Designing a minibinder against bacterial gluconokinase

The target, gluconokinase: MSTKPHTRPATPTHLVVMGVSGCGKSTIGMLLADRTGALFIDADDLHPEANVEKMRAGTPLDDEDRAPWLAEVRDTMSAIADAGGSSVIACSALRQTYREVLAHAVGRVRFVHLDVPAEVLAGRVEARADHFMPASLVTSQLATLETLGDDEDGVVVPMTGDPDAVTTAALAALAGQR

The starting binder, a 68-residue minibinder: MSRVKILRRALKFLVKWLERNFGPAAEDEKEEIKAVLEDPDISVEDLREFFREQLEEMQELYQEKRRQ

The site spanned a target strand carrying L39, F40 and I41 and the helices around it. It offered nonpolar side chains, including L46, A79, I80 and A83, along with the acidic D34, D45, E72 and D75. The starting binder met it with helix 1 (I6, R9, F13, K16, W17 and R20) and helix 3 (F51, R52, L55, Y62 and R66). All structures and binding effects described here were computed, and none was measured in a laboratory.

Trial 1 made the binder mutations L14Y and K16Y, and scored below the starting design. L14 had only grazed target L39, while K16 had hydrogen-bonded to the backbone of target D45. Losing a flexible, positive side chain beside an acid may have hurt, but the variant could not be placed reliably, so its contacts were unknown.

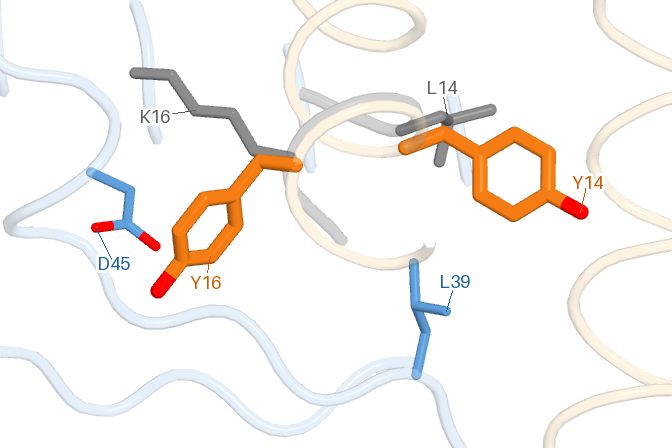
K16Y and L14Y near target L39 and D45, with the variant laid onto the earlier pose, old side chains in gray, new ones in orange and target residues in blue. Each close-up shows one of several predicted models, with close polar atoms joined by dashes; the text goes by what most predictions agree on, which may be fewer bonds.

Trial 2, I6P with F51Q, came out far behind in the prediction. I6 had rested against target D75, and F51 against target A79, I80 and A83. No dependable pose emerged, but either mutation could have done harm: proline disrupts helical hydrogen bonding, and glutamine brings a polar group to a greasy patch.

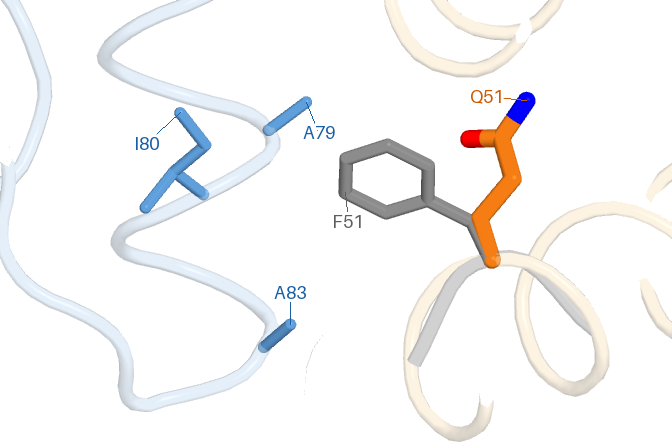
F51Q near target A79, I80 and A83, with the variant laid onto the earlier pose.

In trial 3, K16E and Q59R scored below the running best, still the starting design. Glutamate at 16 may have been repelled by target D45, whereas Q59 had merely brushed target G37 and S86. With the pose uncertain, the cause stayed open.

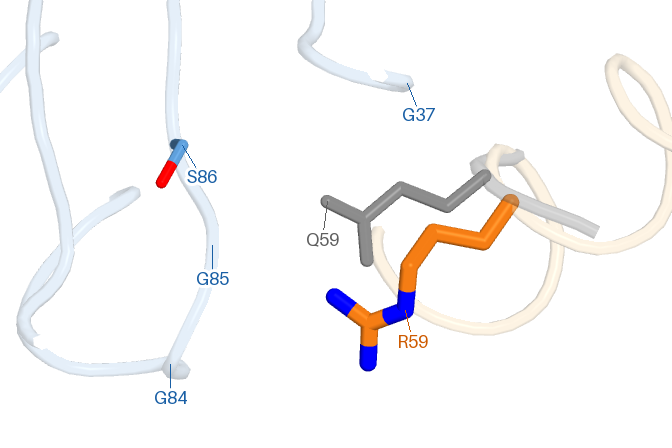
Q59R near target G37, G84, G85 and S86, with the variant laid onto the earlier pose.

Trial 4 paired F13D with L55F and scored about level with the running best. The binder shifted. F13 had packed on target I41 and L46, but D13 hardly reached the strand, and binder W17 lost its hold on target L39 and F40. Meanwhile position 55 traded target I80 for L39, G85 and S86. New packing may have offset the losses. Neither mutation was kept.

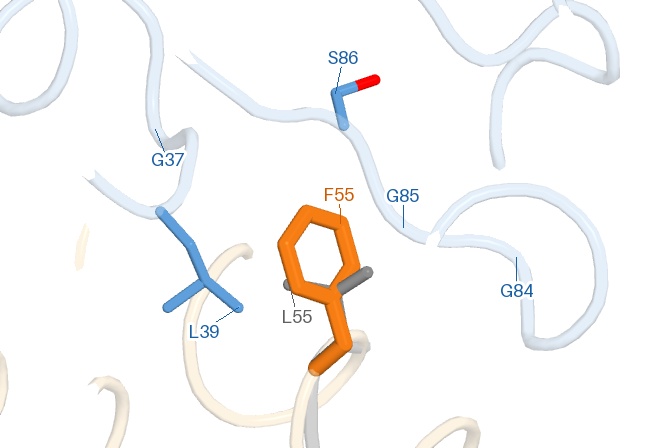
L55F near target G37, L39, G85 and S86, with the old binder laid onto the new pose.

With M1S and Y62W, trial 5 came out far ahead in the prediction, and both were carried forward. W62 hydrogen-bonded to target D34, as the tyrosine had, and added packing on target M30 and F40. Tryptophan suits such a mixed surface because it combines a broad ring with a hydrogen-bond donor. Position 1 lost a faint contact with target E72, and binder R9 gained a salt bridge to target D75. W62 seemed the likelier contributor, though it was not tested alone.

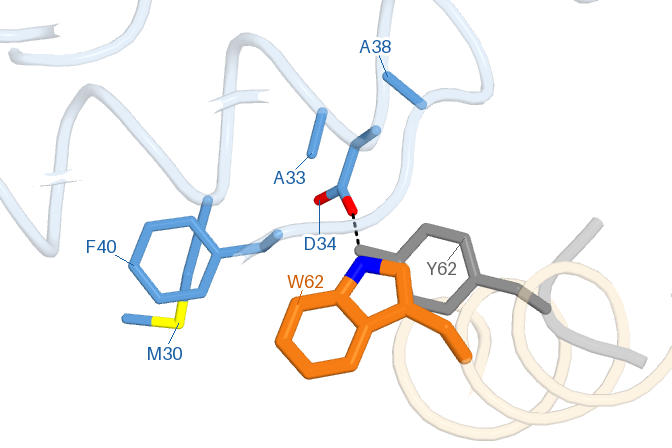
Y62W beside target M30, A33, D34, A38 and F40.

Trial 6 introduced L14F and R67N, scored above the running best and replaced it. The larger F14 packed on target L39, which leucine had scarcely reached, while position 67 made no lasting target contact in either form. The pose also moved: binder K16 gained a salt bridge to target D45 and binder R20 packed on target M30, but the R9 bridge to target D75 and the W17 bond to target F40 disappeared. The gain may have reflected this whole rearrangement.

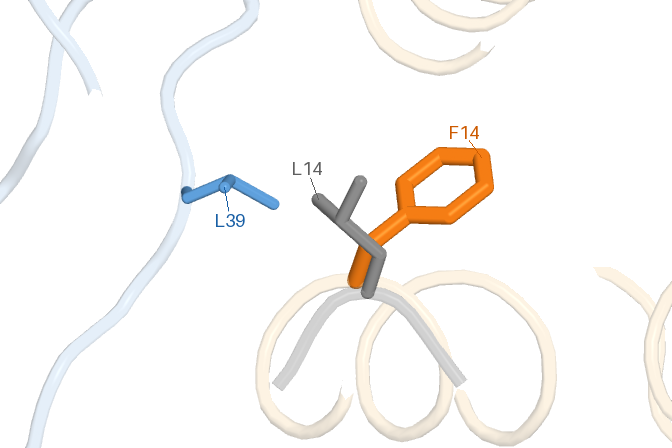
L14F beside target L39, with the old binder laid onto the new pose.

N21K and W62E, in trial 7, came out behind in the prediction. Position 21 only skimmed target D34 before and after. W62, by now bonded to the backbone of target D34 and lying across R35, T36 and G37, gave way to a glutamate with no stable target contact. Losing that coverage was the more apparent explanation.

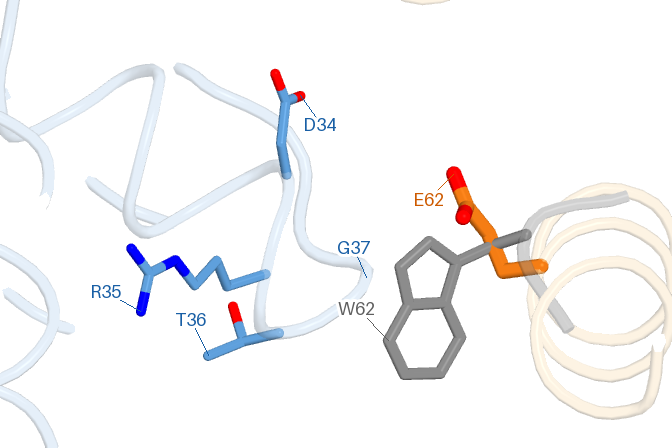
W62E beside target D34, R35, T36 and G37.

Trial 8 combined A10F with R20V and scored far below the running best, without a trustworthy pose. A10 had sat just within reach of target L39 and I80, where a ring may not have fitted. R20 had packed on target M30 and formed a salt bridge with target D34, which short, uncharged valine could not reproduce.

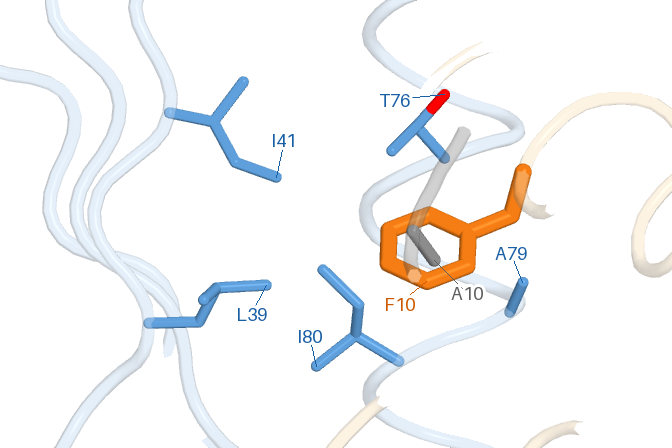
A10F near target L39, I41, T76, A79 and I80.

In trial 9, I6V and F13R fell far behind in the prediction, and again the pose was unresolved. Valine shortened the side chain that had lain on target D75. Arginine replaced a ring packed on target I41, D45 and L46. Its long, charged side chain may have been hard to accommodate there, although charge alone was an incomplete explanation, since aspartate had been tolerated in the shifted pose of trial 4.

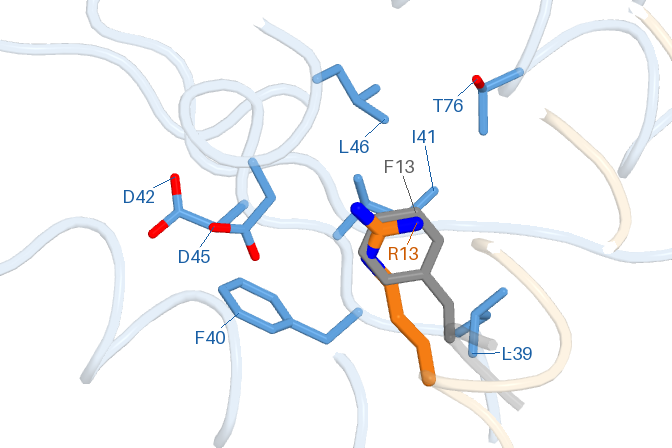
F13R near target L39, I41, D45 and L46.

Trial 10 tested W17L and R20F, which scored far below the running best. The binder moved, and position 17 packed on target I41 instead of L39. F20 made only a glancing contact with target D45, giving up the arginine's hold on target M30 and D34, and binder K16 lost its salt bridge. New contacts elsewhere evidently did not compensate. Together with trial 8, this suggested a preference for arginine at 20.

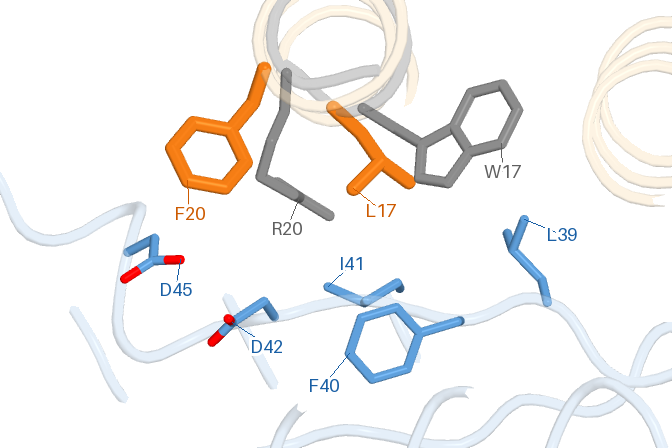
W17L and R20F near target L39, F40, I41 and D45, with the old binder laid onto the new pose.

The prediction put trial 11, M58E with W62P, far behind. M58 had packed on target A38 and L39, whereas E58 formed a salt bridge with the target's R8. P62 had no lasting target contact and may also have distorted helix 3. The new bridge, and new hydrogen bonds from binder W17 and N21, apparently could not replace the packing of two large side chains.

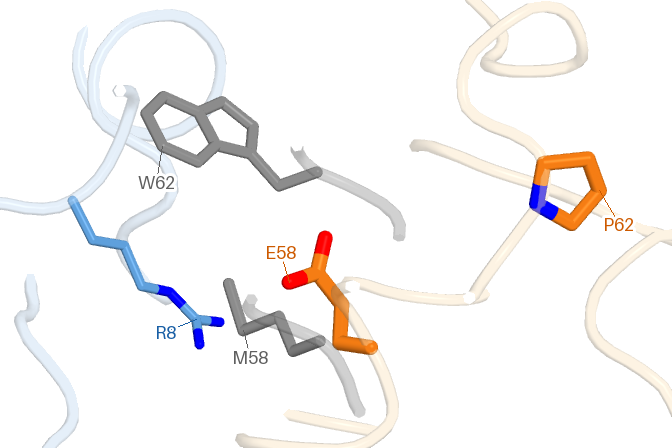
W62P and M58E with target R8, with the old binder laid onto the new pose.

For trial 12, F51V and R52V, the design scored far below the running best. F51 had covered target L39, I80 and A83, but V51 barely reached A83. Position 52 still packed on A83. The pose shifted, and binder F14 came away from target L39. Valine may have been too short at 51, and two adjacent beta-branched residues may have weakened the helix.

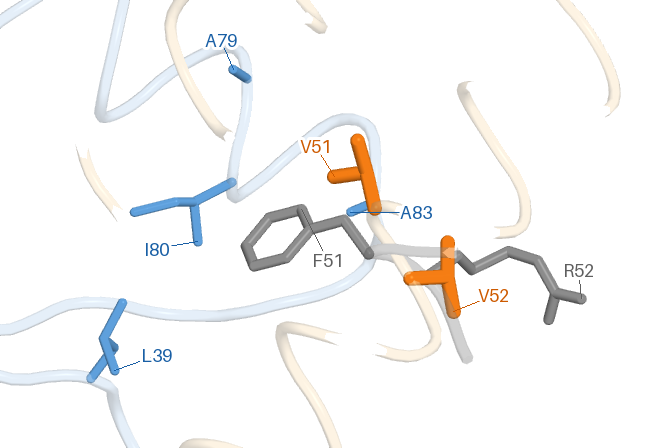
F51V and R52V near target L39, A79, I80 and A83.

Trial 13 brought in F13L and F51L and came out ahead in the prediction, becoming the running best. L13 kept target I41 and exchanged D45 and L46 for L39, while L51 retained only target A83. Binder R9 gained packing and a hydrogen bond with target T76, binder N21 bonded to target D34, and binder K16 lost its salt bridge. The smaller, helix-friendly leucines may have let neighboring residues settle better, though their separate effects were unknown.

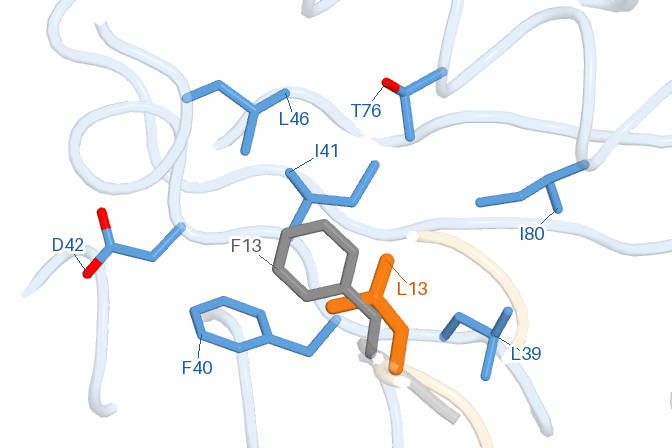
F13L among target L39, F40, I41, L46, T76 and I80.

Trial 14, N21L with L51R, scored far below the running best and gave no reliable pose. Leucine could not make the hydrogen bond from N21 to target D34, and arginine put a charge where L51 had packed on target A83. Like trial 2, this was consistent with a preference for a nonpolar residue at 51.

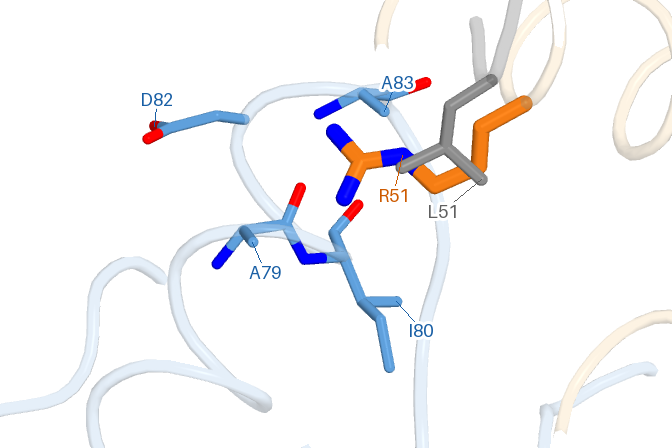
L51R near target A79, I80, D82 and A83, with the variant laid onto the earlier pose.

R9N and W17F left trial 15 behind in the prediction. N9 still hydrogen-bonded to target E72 and T76, but lacked the arginine's salt bridge to E72 and its packing on L46, E72 and T76. F17 packed on target G37 and L39, improving on the tryptophan's marginal contacts, although binder M58 lost target G37. The loss of arginine's reach and charge seemed the likelier cost.

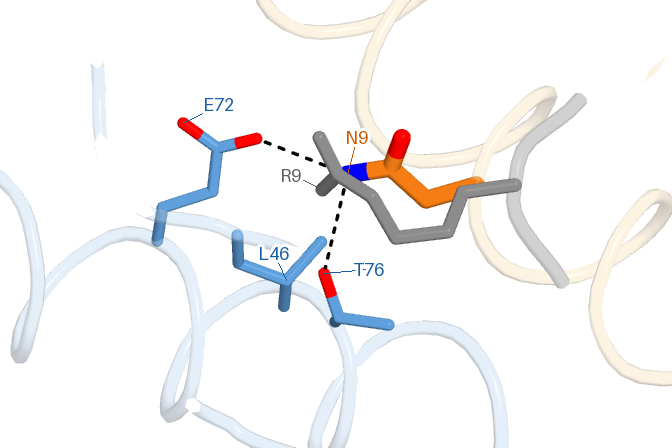
R9N beside target L46, E72 and T76.

The best design overall was that of trial 13. It carried M1S, F13L, L14F, F51L, Y62W and R67N, had a confidently predicted interface, and scored far above the start.

Its sequence: SSRVKILRRALKLFVKWLERNFGPAAEDEKEEIKAVLEDPDISVEDLREFLREQLEEMQELWQEKRNQ

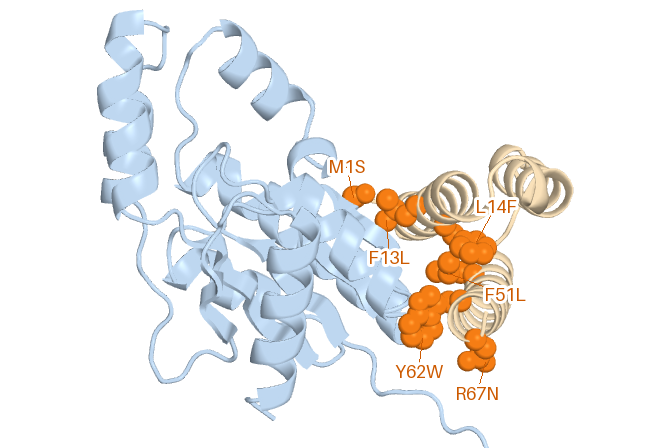
The whole final complex, with the target in pale blue, the binder in pale orange and side chains that differ from the start as orange spheres.

Because mutations came in pairs, the lessons for single positions were inferences. The predictions favored a nonpolar center around target L39, I41 and A83, covered by binder L13, F14, L51, L55 and M58. Fit appeared to matter more than bulk, with phenylalanine suiting position 14 and leucine suiting 13 and 51. At the acidic rim they favored long, positive side chains that could also pack, namely binder R9 at target E72 and T76 and binder R20 at target M30 and D34. They also favored hydrogen-bond donors toward target D34, with asparagine at 21 and a broad tryptophan at 62 lying over target R35 to G37.

The predictions disfavored designs with proline in the binding helices, a bulky ring at 10, arginine at 13, a polar, charged or short side chain at 51, or glutamate at 16, 58 or 62. They likewise argued against giving up R9, R20 or W62.